Researcher: The target is an acyltransferase from Micrococcales: MKIDIAWSTLVRPGCLIRSRRLTVGRGSTINYACVFDNRAGVRIGDRVGIGIGVKFLNTDHDISDPDCRAGSGKSAGVLVGDGVFIGSNAVILPGVTIGDGAVIGASALVSTDCEPHGLYVGVPARLVRTLPLETEPKTATSS

The starting nanobody, numbered sequentially rather than by an antibody scheme, is: DVQLQASGGGSVQAGGSLRLSCVASQNVKSFLGPGWYRQVPGSQRERVALIFYGDPSYAGSVEGRFTISRDNAKNSIYLQMNNLKPEDSAVYYCRAIGSRFYWGQGTQVTVSS

Modelled complex:
């Protein structure tokens, strides 16, 4: 398996990619200093914007042993749909699926799946509202 | 909205096989990102297998033993579970990703040693 980044996708400097298991679709942007702890894979779709310093985590530890909280490793990949925007410094935990068109606020801790077109913010990230599925007119008037 | 109906659970001895099915109740395009989750009482629901943009993804604990597939003509997704272990005992739920997440009802899988 190898890194597969579409030719139209921009990857800014300073990213750490720990394995070959990274797929990025067309027309996406990965901003500066992102971290891909991607031993179980990270798939990012088309037209995705990834902010500065976003971390995609694939590994966690069993914490049940009080003498060694960093216990056995567990791995699960991260899946990101098309048209998603992930704000700077967000942290995406192992096994998360982010549906198409979702927006993740800056510095959010994403510990659960994000529904398509949902706006998620905070620590832990919560759904604030669902975004429109169609491009809205510039004005708010109904015409 | 979309209703999902899961079936195919049951009891089996360790090493055995089961095939789960999940059928949409109506003819809709709700099978964007279909998958299977499972839950043991007292624990959180965990991802087992997911088809995301045509690519299967599996939890490490089931990789090589379980196979997810779908049949778009029948509005169905399937989970073939081979070499079952007692730790696979759980209620299994199917999910589809459409305008929101849609969940089916659970089907119980019990694997005896």

Modeller: Every structure and effect described here comes from computational prediction, not measurement.

Researcher: The binder's Phe52, in CDR2, rests against the target's Arg43, Leu79, Val80 and Gly81. What does Phe52 to Ser do?

Modeller: It is predicted to weaken binding, so Phe stays. The mutant has no reliable placement on the target, probably because serine is too small and polar to cover that patch.

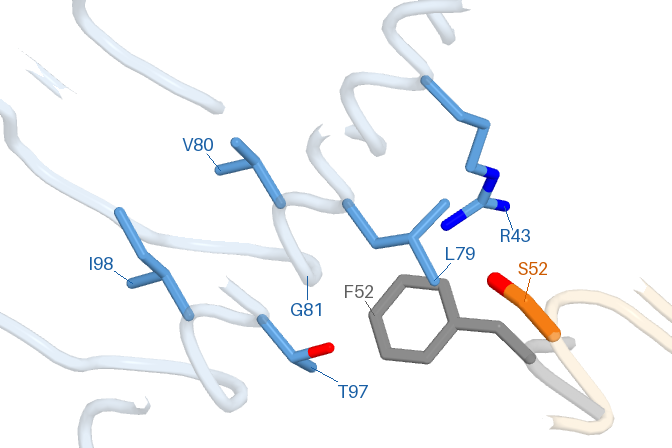
Phe52 to Ser near target Arg43, Leu79, Val80 and Gly81, with the old side chain gray, the new one orange and target residues blue. Each close-up shows one of several predicted models, with close polar atoms joined by dashes; the description keeps to bonds found in a majority of the models.

Researcher: And Phe52 to Trp, on the same patch?

Modeller: That is expected to enhance affinity, and it becomes the baseline. Trp keeps those contacts and adds the target's Thr97, suggesting that the broader ring covers more surface.

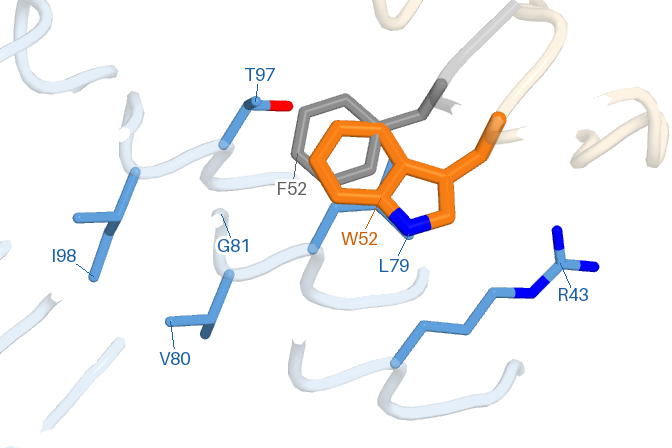
Phe52 to Trp near target Arg43, Leu79, Val80, Gly81 and Thr97.

Researcher: In CDR3, Phe101 lies along the target's Asp113, Cys114, Glu115 and Pro116, with a backbone hydrogen bond to Glu115. What about Phe101 to His?

Modeller: This mutant is expected to be a much weaker binder and is dropped. Its binding position becomes uncertain. A smaller, more polar ring probably packs less well along this loop.

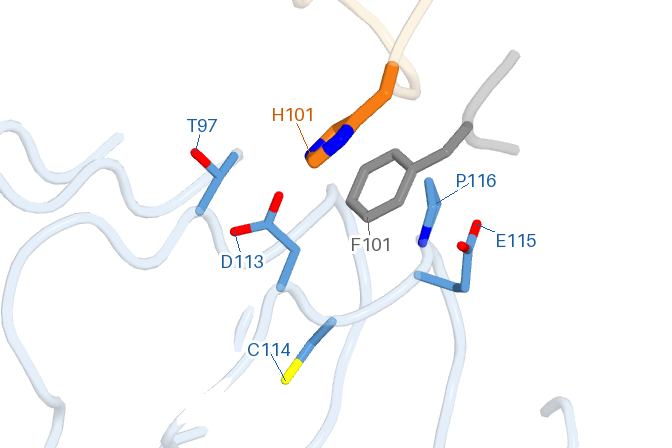
Phe101 to His beside target Asp113 through Pro116.

Researcher: Arg95, also in CDR3, forms a salt bridge with the target's Asp113. How does Arg95 to Trp fare?

Modeller: It is predicted to be strongly deleterious, so Arg stays. No convincing complex emerges, plausibly because a bulky neutral ring cannot replace the charge pair.

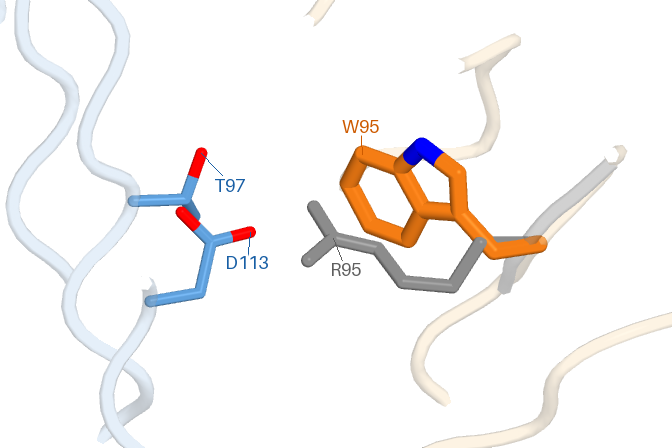
Arg95 to Trp near target Thr97 and Asp113.

Researcher: Trp52 covers the target's Arg43, Leu79, Val80, Gly81 and Thr97. What happens with Trp52 to Ile?

Modeller: It is expected to reduce affinity sharply, and the baseline stands. The mutant has no dependable docking position. Hydrophobicity alone seems insufficient, as branched isoleucine lacks a broad, flat face.

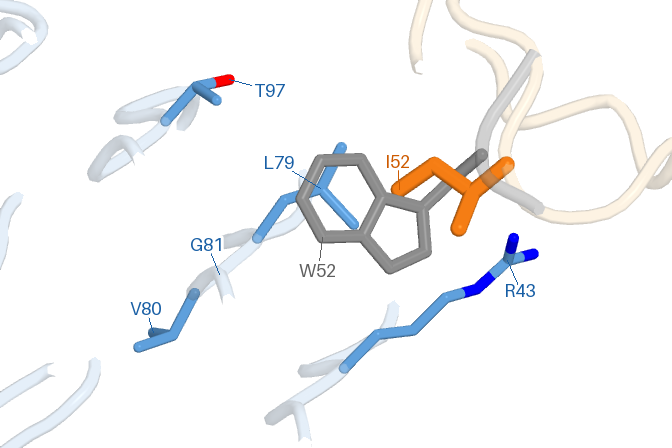
Trp52 to Ile near target Arg43, Leu79, Val80, Gly81 and Thr97.

Researcher: Its CDR2 neighbour Tyr53 hydrogen-bonds to the target's Asp82. What about Tyr53 to Lys?

Modeller: That is predicted to strengthen binding and is carried forward. Lys53 makes a salt bridge with Asp82, so a positive charge appears to suit this acidic spot better than a hydroxyl.

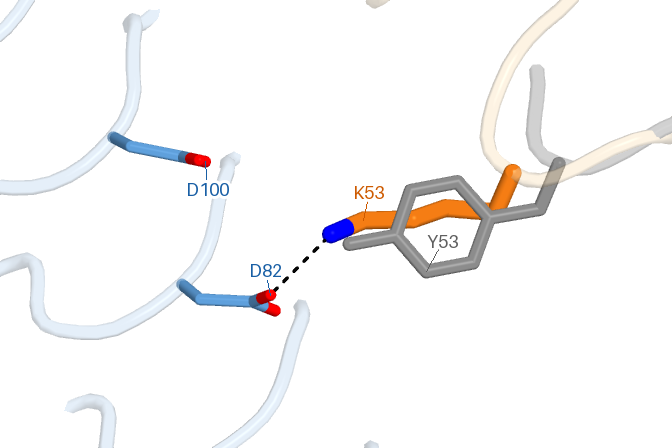
Tyr53 to Lys near target Asp82 and Asp100.

Researcher: Gly98 in CDR3 only grazes the target's Pro116. What does Gly98 to Pro do?

Modeller: It is expected to hurt, so Gly remains. Proline makes no consistent target contact. The contacts explain little here, though its rigid ring may restrict the loop's shape.

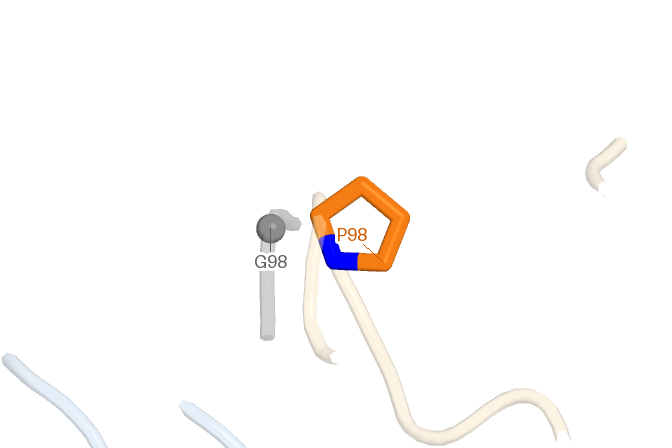
Gly98 to Pro in the binder.

Researcher: Returning to the ring over the target's Leu79 and Gly81, what about Trp52 to Asn?

Modeller: It is predicted to weaken binding greatly and is discarded. The complex is poorly defined, as with serine, again suggesting that a small polar group cannot replace the aromatic surface.

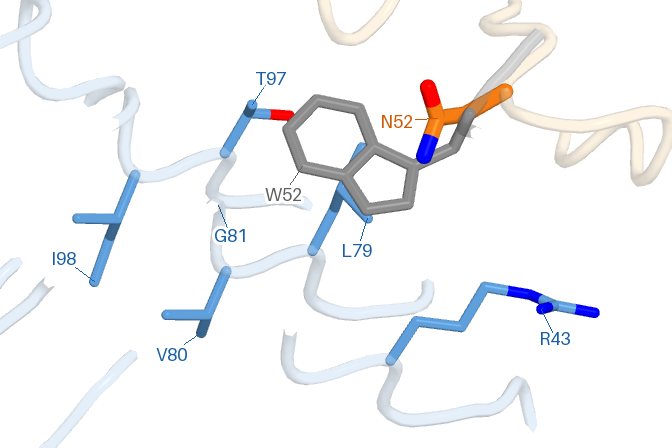
Trp52 to Asn near target Arg43, Leu79, Val80, Gly81 and Thr97.

Researcher: Leu32 in CDR1 brushes the target's Asp100. How does Leu32 to Ser fare?

Modeller: It is predicted to be beneficial and joins the baseline. Ser32 has no persistent target contact, but the binder's Lys53 gains a salt bridge with Asp100. Removing the greasy leucine may give that charge pair room to form.

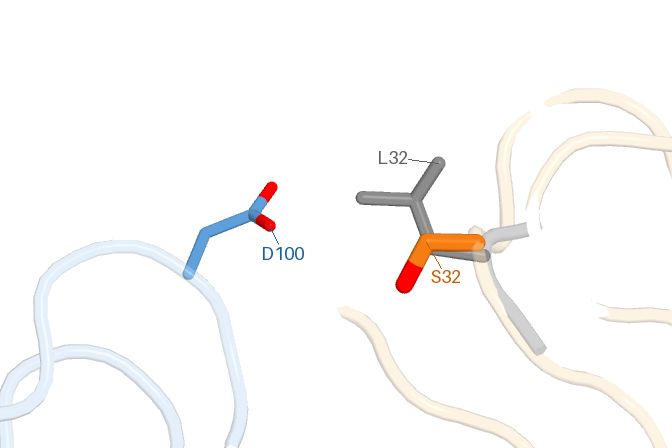
Leu32 to Ser near target Asp100.

Researcher: What about Trp52 to Asp together with Pro56 to Tyr? Trp52 covers the target's Leu79 patch, and Pro56, also in CDR2, has a backbone hydrogen bond to the target's Arg43.

Modeller: The pair is expected to reduce affinity greatly, and neither is kept. Asp52 touches Arg43 and Leu79, and both it and the binder's Asp55 form salt bridges with Arg43. However, position 52 loses the target's Val80, Gly81 and Thr97, and Tyr56 finds no regular partner. The binder's Arg47 also leaves Leu79, and Lys53 loses the target's Asp100. The new charge pairs apparently cannot compensate, though the two mutations' effects are not separated.

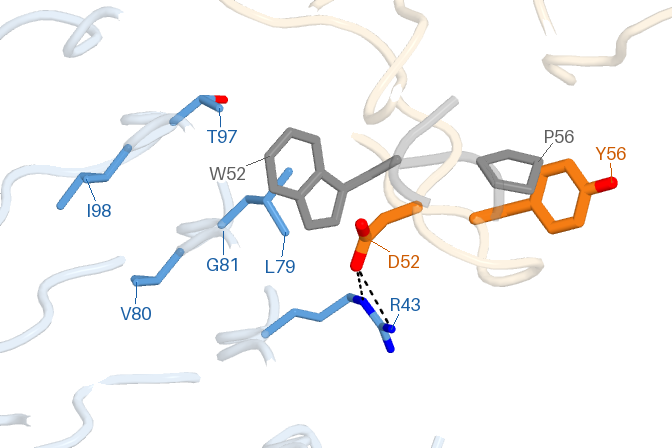
Trp52 to Asp and Pro56 to Tyr near target Arg43, Leu79, Val80, Gly81 and Thr97.

Researcher: And Arg95 to Pro, at the salt bridge to the target's Asp113?

Modeller: That is expected to hurt badly, leaving the baseline unchanged. The mutant cannot be placed with confidence. Losing the charge is a likely cause, and proline may also distort the backbone.

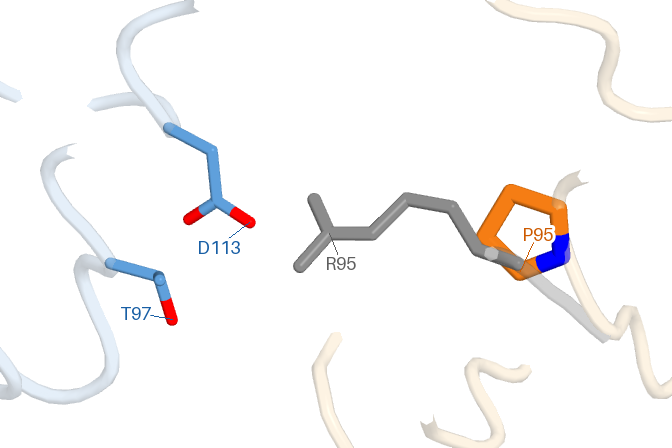
Arg95 to Pro near target Thr97 and Asp113.

Researcher: Phe101 still lines the target's loop from Asp113 through Pro116. What does Phe101 to Leu do?

Modeller: It is predicted to weaken binding, so Phe stays. Leu retains only the packing and backbone hydrogen bond with Glu115, and probably covers too little of the loop. Elsewhere, the target's Arg43 trades its hydrogen bond with binder Pro56 for a salt bridge with binder Asp55.

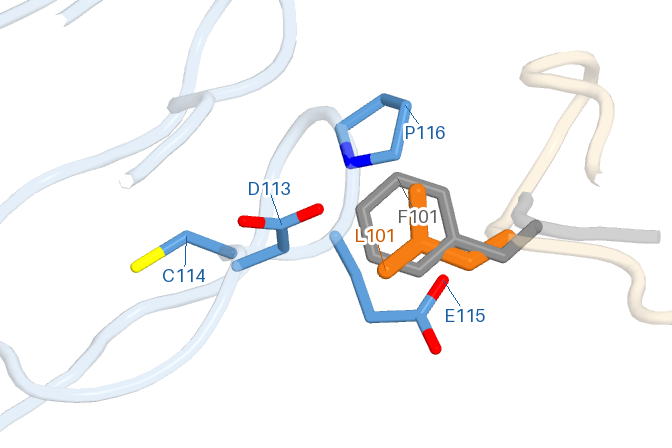
Phe101 to Leu beside target Asp113 through Pro116.

Researcher: Ala59 in CDR2 makes glancing contact with the target's Ser75. What about Ala59 to Phe?

Modeller: This is expected to be a weaker binder and is set aside. The ring only skims the target's Leu79, while backbone hydrogen bonds from binder Pro56 to target Arg43 and binder Gly60 to target Ser75 disappear. The added bulk may displace this stretch.

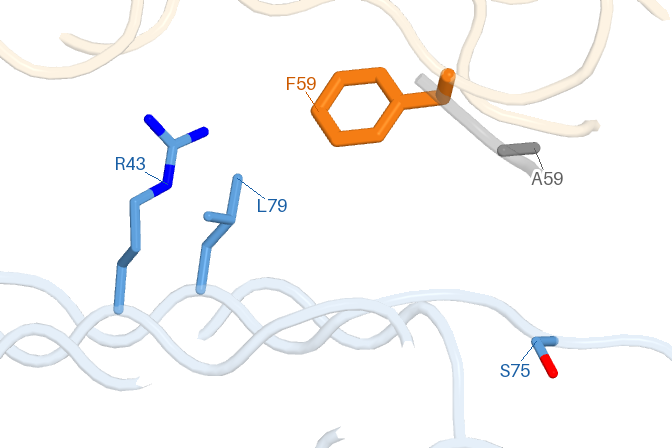
Ala59 to Phe near target Arg43, Ser75 and Leu79.

Researcher: Gly98 and Ser99 in CDR3 both lightly touch the target's Pro116. What happens with Gly98 to Tyr plus Ser99 to Asp?

Modeller: The combination is predicted to be neutral and is not adopted. Both new residues still just brush Pro116, suggesting that they sit at the interface's edge.

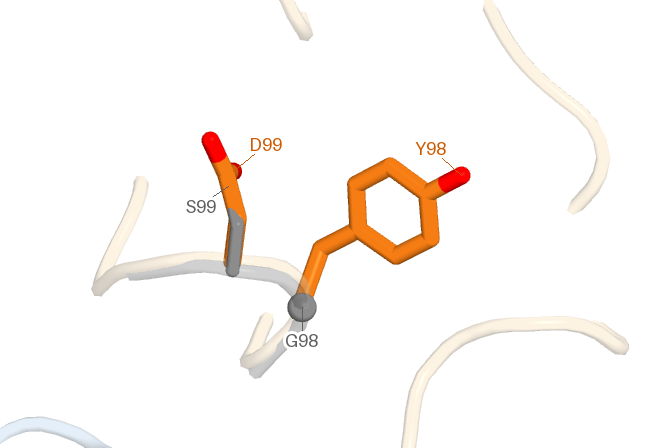
Gly98 to Tyr and Ser99 to Asp in the binder.

Researcher: Ser57 in CDR2 grazes the target's Arg43 and Leu79, as Ser99 does Pro116. How about Ser57 to Gln with Ser99 to Tyr?

Modeller: Affinity is expected to stay about the same, so both serines remain. Gln57 settles against Arg43 and Leu79, Tyr99 reaches the target's Leu133, and Arg43 again switches from binder Pro56 to Asp55. The extra contacts evidently bring no net predicted gain.

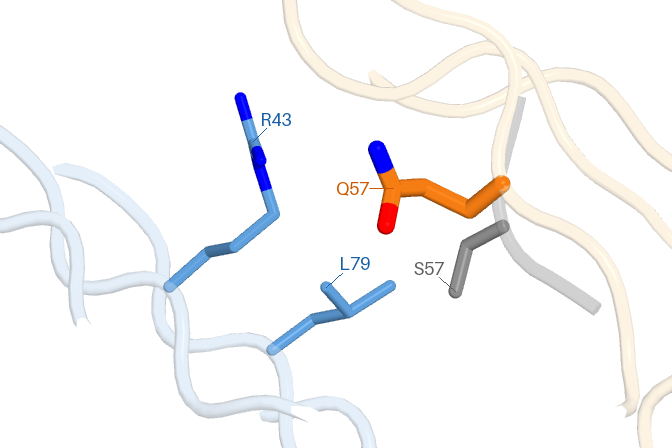
Ser57 to Gln near target Arg43 and Leu79.

Researcher: What about Phe101 to Arg, where the ring meets the target's Asp113, Cys114, Glu115 and Pro116?

Modeller: It is predicted to be highly deleterious and is dropped. Arg keeps the backbone bond and adds a salt bridge to Glu115, but loses Cys114 and Pro116. Binder Arg47 also loses its hydrogen bond to target Thr97, and Trp52 its contact with target Gly81. Taken with His and Leu, this suggests that the loop prefers a nonpolar aromatic ring despite its acidic residues.

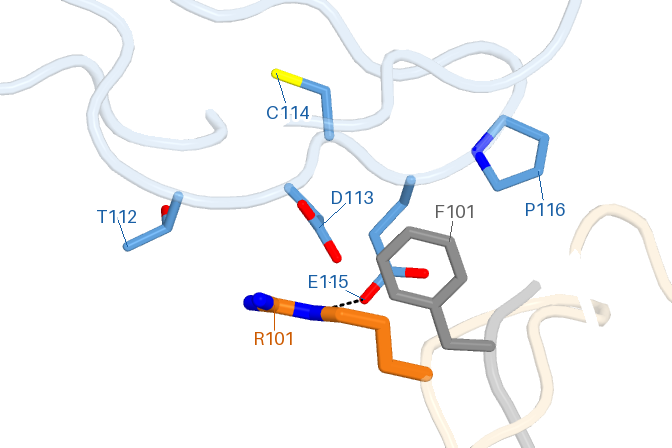
Phe101 to Arg beside target Thr112 through Pro116.

Researcher: And Arg95 to Glu, at the position paired with the target's Asp113?

Modeller: That is expected to be a far weaker binder, so Arg is retained. Glu95 holds no stable target contact, although binder Arg47 gains a hydrogen bond to the backbone of target Gly95. As with Trp and Pro, the missing salt bridge is the likely cause, perhaps compounded by repulsion from Asp113.

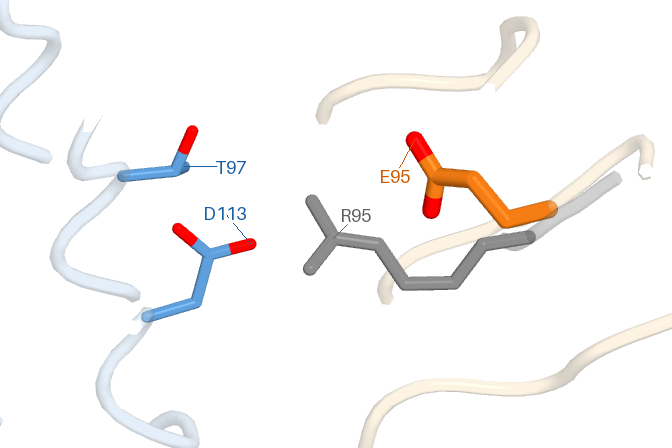
Arg95 to Glu near target Thr97 and Asp113.

Researcher: Pro34 in CDR1 has no consistent target contact, and Ser57 just reaches the target's Arg43 and Leu79. What do Pro34 to Ile and Ser57 to Val do together?

Modeller: They are expected to help, and both enter the baseline. Val57 rests against Arg43, while Ile34 still has no regular target partner. Binder Arg47 gains the hydrogen bond to target Gly95, and Arg43 exchanges binder Pro56 for Asp55. Trp52 loses contact with the target's Arg43 and Val80. The interface may settle into a better overall fit, but neither mutation can be credited alone.

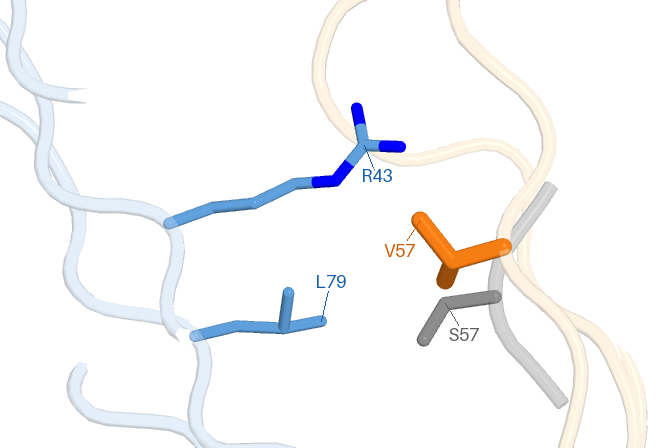
Ser57 to Val near target Arg43 and Leu79.

Researcher: Which design comes out best overall?

Modeller: It carries Leu32 to Ser, Pro34 to Ile, Phe52 to Trp, Tyr53 to Lys and Ser57 to Val. Its interface is confidently modelled, and it is expected to be a much stronger binder than the start. Its sequence is: DVQLQASGGGSVQAGGSLRLSCVASQNVKSFSGIGWYRQVPGSQRERVALIWKGDPVYAGSVEGRFTISRDNAKNSIYLQMNNLKPEDSAVYYCRAIGSRFYWGQGTQVTVSS

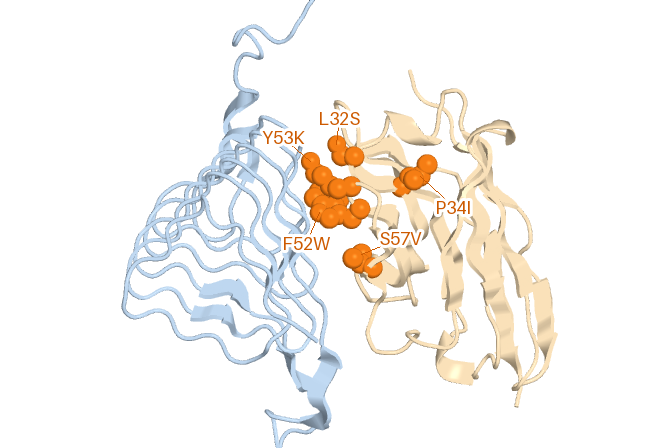
The whole final complex, with the target pale blue, the binder pale orange and side chains that differ from the start as orange spheres.

Researcher: What does this target want from a binder?

Modeller: The predictions favor three anchors: a broad aromatic at 52, preferably Trp, over the target's Leu79, Gly81 and Thr97; Arg95 paired with the target's Asp113; and Phe101 along the target's loop from Asp113 through Pro116.

Around them, they favor Lys53 between the target's Asp82 and Asp100, with a small polar residue at 32, and Ile34 and Val57 as a pair. In the final model, binder Asp55 pairs with target Arg43. The framework contributes too, though it is not varied here: its Glu46 pairs with target Lys74, and its Arg47 hydrogen-bonds to target Gly77, Gly95 and Thr97.

The predictions argue against nonaromatic residues at 52, removing the positive charge at 95, trading Phe101's ring for a smaller or charged group, proline at 98 and a bulky ring at 59. New salt bridges are favored where they add to the aromatic packing, but not where they replace it.